Mutating an antibody Fv against a bacterial TusA family sulfurtransferase

The target is a bacterial sulfurtransferase of the TusA family, with the sequence: MTGKTAFDREVDCYGLWCPMPIVKASEEMTRMEAGSVLKIISTDSAAEEDFRAWSRKTGNAFLECTRDGELLEIYIRKGA

The starting design is an antibody Fv: VH: EVQLEESGPELVRPGTSVKISCKASGYTSSLPIIGWVKQRPGHGFEWIGDILMEFDLITNNEKFRGKAILTADTSSSTAYMQLSSLTSEDSAVYFCARRLPGSDKTEYWGQGTSVTVSS VL: DIVLTQAAFSNPVTLGASASISCRSSKSYNPSLPYTYLYWYLQKPGQSPQLLIYQVSNRASGAPDRFSGSGSGTDFTLRISRVEAEDVGVYYCAQQDKRTLTFGGGTKLEIK

Residues are numbered sequentially along each chain. Structures are modelled, and computation, not experiment, decides whether a mutation helps, harms or leaves binding alone.

The heavy chain sits against the target's helices. Heavy-chain I33, L52 and L57 cover target P19, I22 and V23, while heavy-chain F55 lies against target I22, S26, W54 and T58. Light-chain L33, P34, Y35, Y37 and K98 hold the target loop from Y14 to W17, and light-chain R99 forms salt bridges with target D44 and D50. Each step mutates the parent, meaning the best design so far, and is compared with it.

Step 1. Heavy-chain F55Y leaves predicted binding about the same. The CDR-H2 ring keeps its place against target I22, S26, W54 and T58. Tyrosine adds a hydrogen bond to target S26, but a backbone hydrogen bond to target K57 disappears. The parent stays.

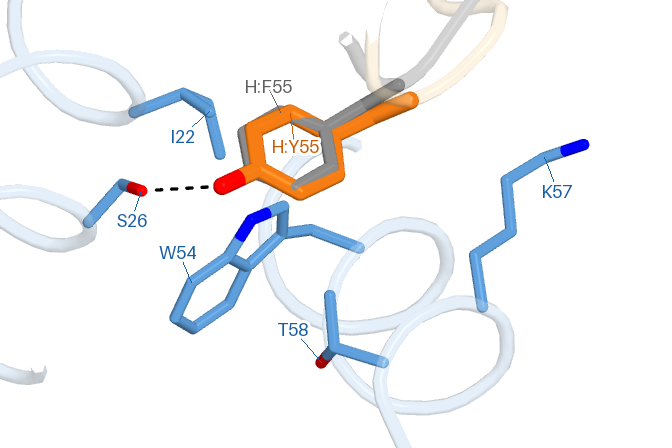
Heavy-chain F55Y beside target I22, S26, W54, K57 and T58, with the old side chain gray, the new one orange and the target blue. Here and below, any dashes link polar atoms that lie close in one sampled model; some don't hold up in repeat predictions, and the text doesn't count them.

Step 2. Light-chain Y35V is predicted to impair binding. The CDR-L1 tyrosine rests on target G15 and L16, which the shorter valine apparently cannot reach. Light-chain L33 picks up target G15, but heavy-chain L52 lets go of target P19. Valine is not kept.

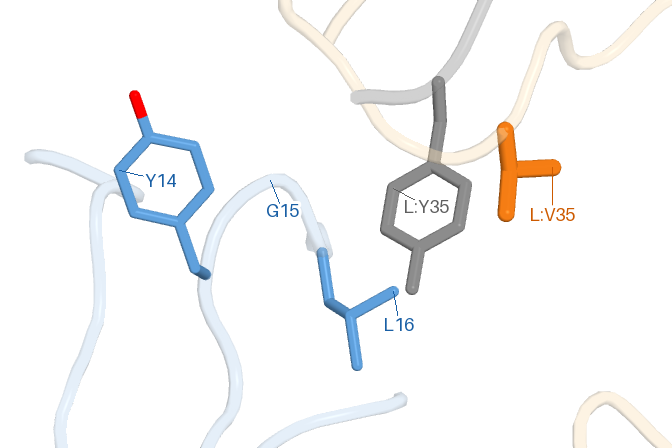
Light-chain Y35V with target Y14, G15 and L16.

Step 3. With heavy-chain G102L, predicted binding is stronger. Glycine at this CDR-H3 position has no lasting contact with the target, whereas leucine meets target M20. Heavy-chain L31 also settles against target V23. Covering more of this nonpolar helical surface probably explains the gain, and the variant becomes the parent.

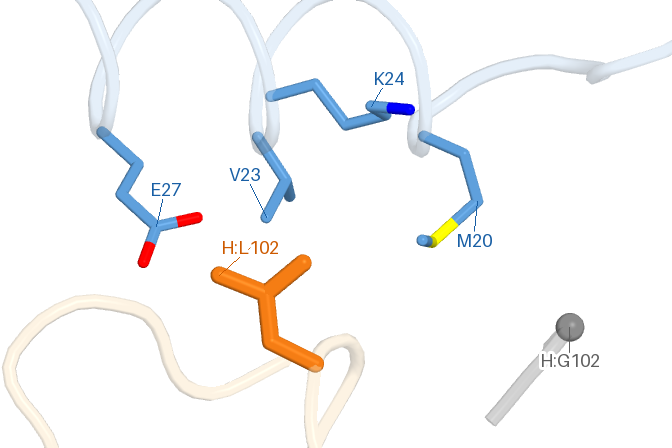
Heavy-chain G102L near target M20, V23, K24 and E27, with the old binder overlaid on the new pose.

Step 4. Light-chain P34L weakens predicted binding. The CDR-L1 proline fits against target Y14 and G15, but leucine holds neither, and neighboring light-chain Y35 loses target G15 too. Proline restricts the backbone, so it may shape this loop as well as supply a contact. It stays in place.

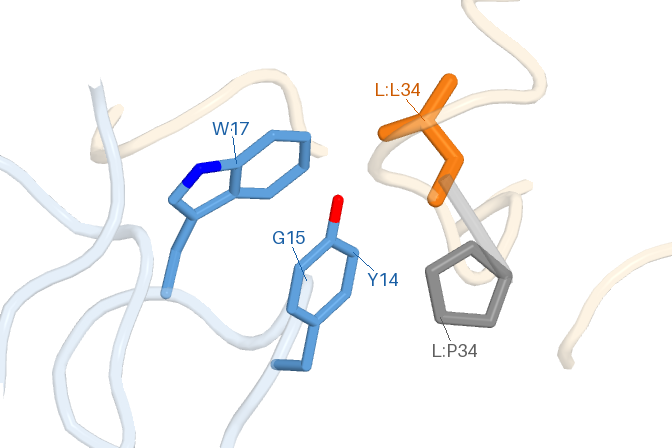
Light-chain P34L with target Y14, G15 and W17.

Step 5. Heavy-chain F55H with light-chain S32T/Y35D is predicted to impair binding severely. In the parent, heavy-chain F55 lies on the target's helices, light-chain Y35 covers target G15 and L16, and light-chain S32 only grazes target Y14. The variant cannot be placed reliably, so its contacts are unknown. Making two aromatic contact residues more polar is a plausible cause, and all three mutations are dropped.

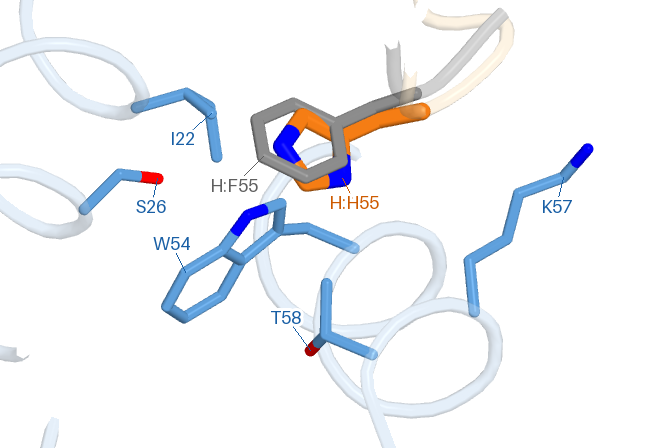
Heavy-chain F55H with target I22, S26, W54, K57 and T58.

Step 6. For heavy-chain L31W with light-chain L33V/Y35I, predicted binding is much weaker. The CDR-H1 tryptophan keeps target V23 and adds S26. In CDR-L1, however, valine trades target Y14 for W17, and isoleucine loses target G15 and only skims L16. The loss of the tyrosine's contacts echoes step 2, though the three effects cannot be separated. The parent is retained.

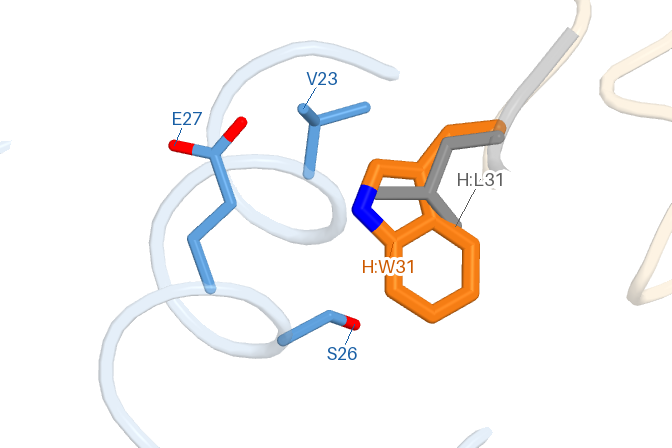
Heavy-chain L31W near target V23, S26 and E27.

Step 7. Heavy-chain L57M with light-chain D97F is predicted to improve binding. The CDR-H2 leucine touches target C18 and I22; the longer, flexible methionine gives up C18, keeps I22 and extends to target D50, W54 and K57. Heavy-chain D56 meanwhile loses a salt bridge to target K57. Light-chain position 97, in CDR-L3, has no steady hold on the target before or after. Methionine's reach is the visible explanation, but phenylalanine could act indirectly, and both pass into the new parent.

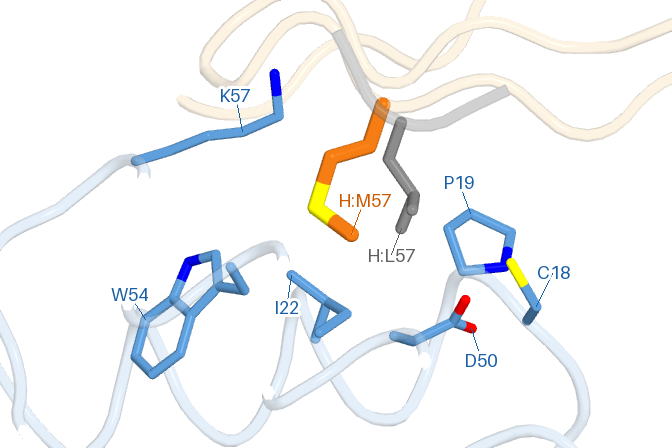
Heavy-chain L57M among target C18, P19, I22, D50, W54 and K57.

Step 8. Light-chain L33D/R99Y sharply weakens predicted binding. Aspartate loses the leucine's contacts with target Y14 and T43. In CDR-L3, tyrosine touches target W17 and C18 and hydrogen-bonds to D44, but being uncharged it cannot replace arginine's salt bridges to target D44 and D50. Heavy-chain I33 gains target V23, while heavy-chain M57 loses target W54 and K57 and light-chain Y35 loses target L16. Either mutation could drive the decline, and neither is kept.

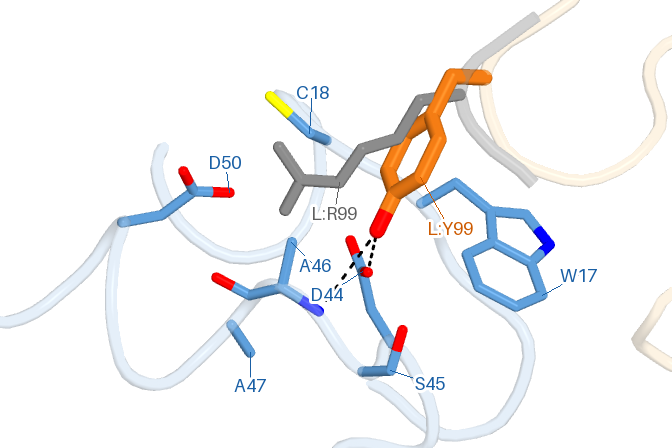
Light-chain R99Y with target W17, C18, D44, A46 and D50.

Step 9. Predicted binding is far weaker with heavy-chain L31A and light-chain P34M/Y37G. Alanine hardly reaches target V23, and methionine loses the proline's fit against target Y14 and G15. Glycine gives up both the tyrosine's contact with target W17 and its hydrogen bond to the G15 backbone. Light-chain L33 also leaves target Y14. Much of CDR-L1's grip is gone, which likely matters, and the parent stands.

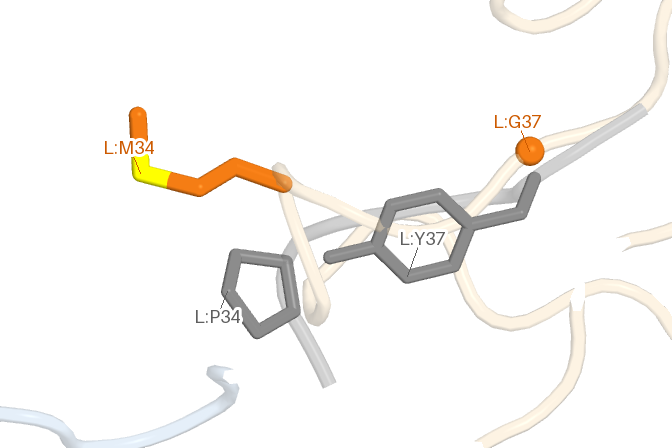
Light-chain P34M/Y37G, with the old binder overlaid on the new pose and no target residue near enough to draw.

Step 10. Light-chain Q96Y is predicted to impair binding. The CDR-L3 glutamine only brushes target W17 and C18, whereas tyrosine sits against W17 and hydrogen-bonds to the C18 backbone. These closer contacts do not explain the result, a reminder that an added interaction need not be a net gain. Glutamine remains.

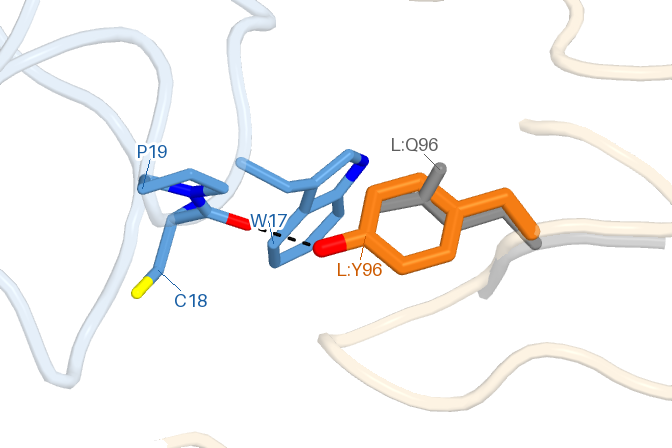
Light-chain Q96Y beside target W17, C18 and P19.

Step 11. Heavy-chain L100P makes little difference to predicted binding. Neither residue at this CDR-H3 position steadily engages the target, and the loop seems to tolerate the stiffer backbone. The parent keeps its leucine.

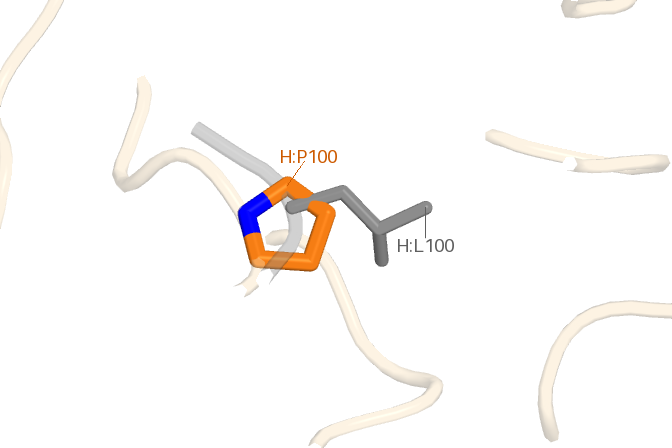
Heavy-chain L100P, with no target residue near enough to draw.

Step 12. Heavy-chain F55E with light-chain R99M is predicted to impair binding greatly. The pair removes both the ring that lies on target I22, S26, W54 and T58 and the positive charge that pairs with target D44 and D50. No reliable pose emerges, so the new contacts cannot be read. Losing two likely anchors would fit the result, and the variant is discarded.

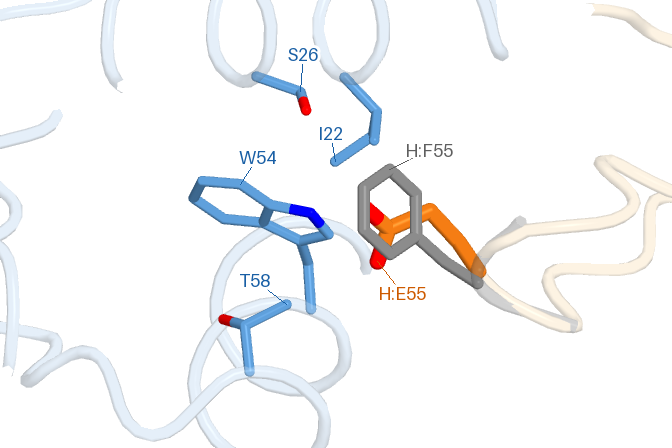
Heavy-chain F55E with target I22, S26, W54 and T58, the variant overlaid on the earlier design's pose.

Step 13. Heavy-chain F55Y, now in a parent carrying the mutations of steps 3 and 7, leaves predicted binding essentially unchanged. The ring keeps the same target neighbors, and the residue adds hydrogen bonds to target S26 and, through the backbone, K57. Such bonds may do little more than replace those made with water. The parent is not replaced.

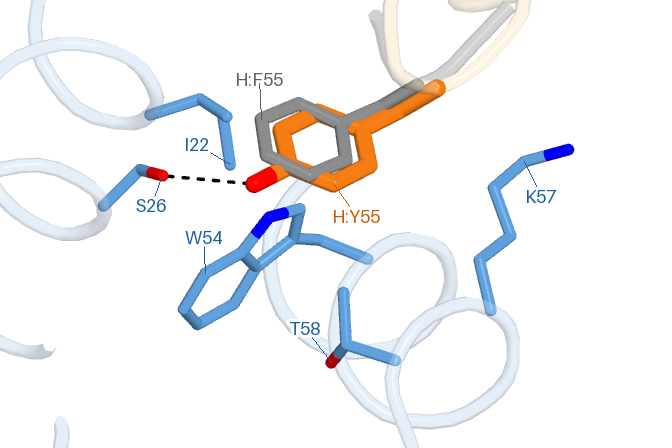
Heavy-chain F55Y against target I22, S26, W54, K57 and T58.

Step 14. With heavy-chain L31M, predicted binding holds steady. Leucine and methionine both rest on target V23, suggesting that either medium-sized nonpolar side chain serves this CDR-H1 position. Leucine stays.

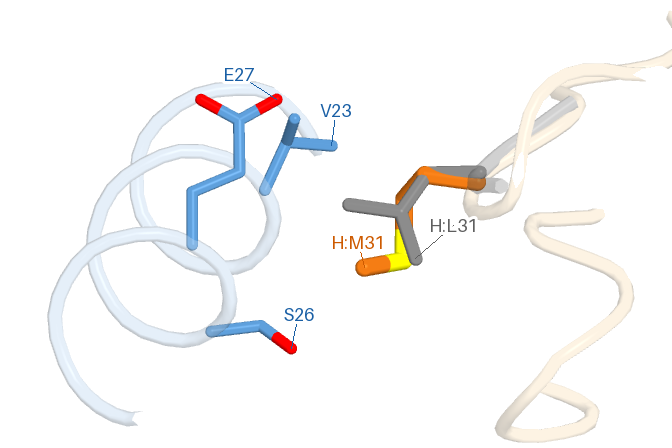
Heavy-chain L31M near target V23, S26 and E27.

Step 15. Heavy-chain D56L with light-chain P34I makes predicted binding much weaker. The CDR-H2 position only grazes target K57 with either residue, while isoleucine loses the proline's contacts with target Y14 and G15. Step 4 makes the proline a likely source of the loss, although removing the aspartate may add to it. Neither mutation is carried forward.

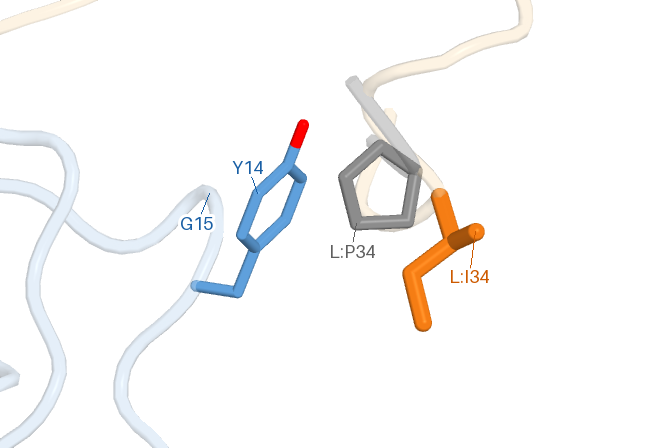
Light-chain P34I with target Y14 and G15.

Step 16. Heavy-chain P32L/F55Y/P101T is predicted to improve binding. Tyrosine makes the same contacts as in step 13, including the hydrogen bonds to target S26 and K57. Position 32 in CDR-H1 stays off the target, and the CDR-H3 threonine just brushes target M20. Since F55Y alone is neutral in this parent, the gain appears to need at least one proline replacement. Contacts say little about why, though freer backbones might let the loops settle better. All three enter the new parent.

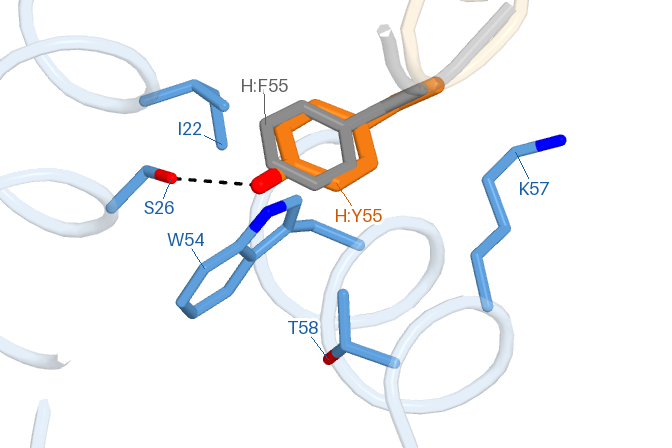
Heavy-chain F55Y among target I22, S26, W54, K57 and T58.

Step 17. Light-chain Y37F has no clear effect on predicted binding. Phenylalanine keeps the contact with target W17 but lacks the hydroxyl that bonds to the target's G15 backbone. That bond therefore seems dispensable while the ring remains. The parent keeps tyrosine.

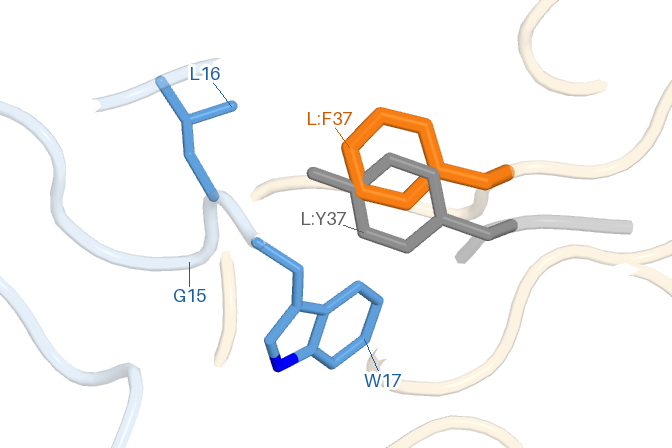
Light-chain Y37F with target G15, L16 and W17.

The best design overall comes from step 16 and carries heavy-chain P32L/F55Y/L57M/P101T/G102L and light-chain D97F. Its predicted binding is much stronger than the starting design's, and its interface is modelled with confidence.

Its sequence is: VH: EVQLEESGPELVRPGTSVKISCKASGYTSSLLIIGWVKQRPGHGFEWIGDILMEYDMITNNEKFRGKAILTADTSSSTAYMQLSSLTSEDSAVYFCARRLTLSDKTEYWGQGTSVTVSS VL: DIVLTQAAFSNPVTLGASASISCRSSKSYNPSLPYTYLYWYLQKPGQSPQLLIYQVSNRASGAPDRFSGSGSGTDFTLRISRVEAEDVGVYYCAQQFKRTLTFGGGTKLEIK

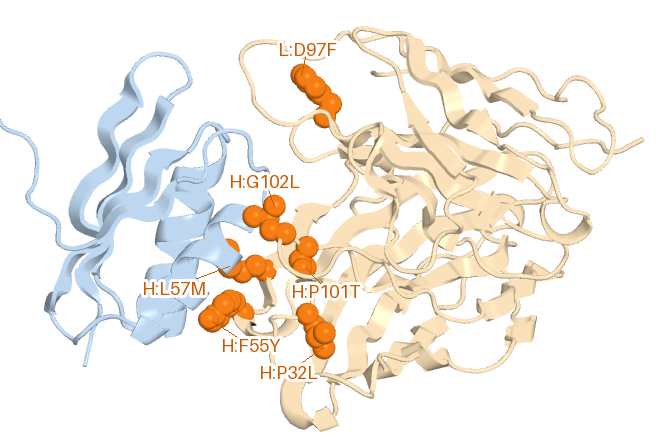
The whole final complex, with the target pale blue, the binder pale orange and the side chains that differ from the start as orange spheres.

On the target's helices, the predictions favor broad nonpolar coverage. Heavy-chain 55 suits phenylalanine or tyrosine against target I22, S26, W54 and T58, and heavy-chain 31 suits leucine or methionine on target V23. Heavy-chain L102 gives the clearest single gain and ends up against target L16, M20 and K24. Heavy-chain M57, introduced alongside light-chain F97, spans target I22 to W54, while heavy-chain I33 and L52, never mutated, cover target P19.

At the target loop from Y14 to W17, the predictions favor keeping the light chain's existing fit: proline at 34, tyrosine at 35, an aromatic ring at 37 and probably leucine at 33. They also favor light-chain R99 facing target D44 and D50, although it is only ever replaced alongside other mutations.

They argue against aliphatic replacements for light-chain P34 or Y35, against tyrosine at light-chain 96 and, on evidence from combinations only, against histidine or glutamate at heavy-chain 55. An extra hydrogen bond alone is a poor reason to expect stronger binding to this target.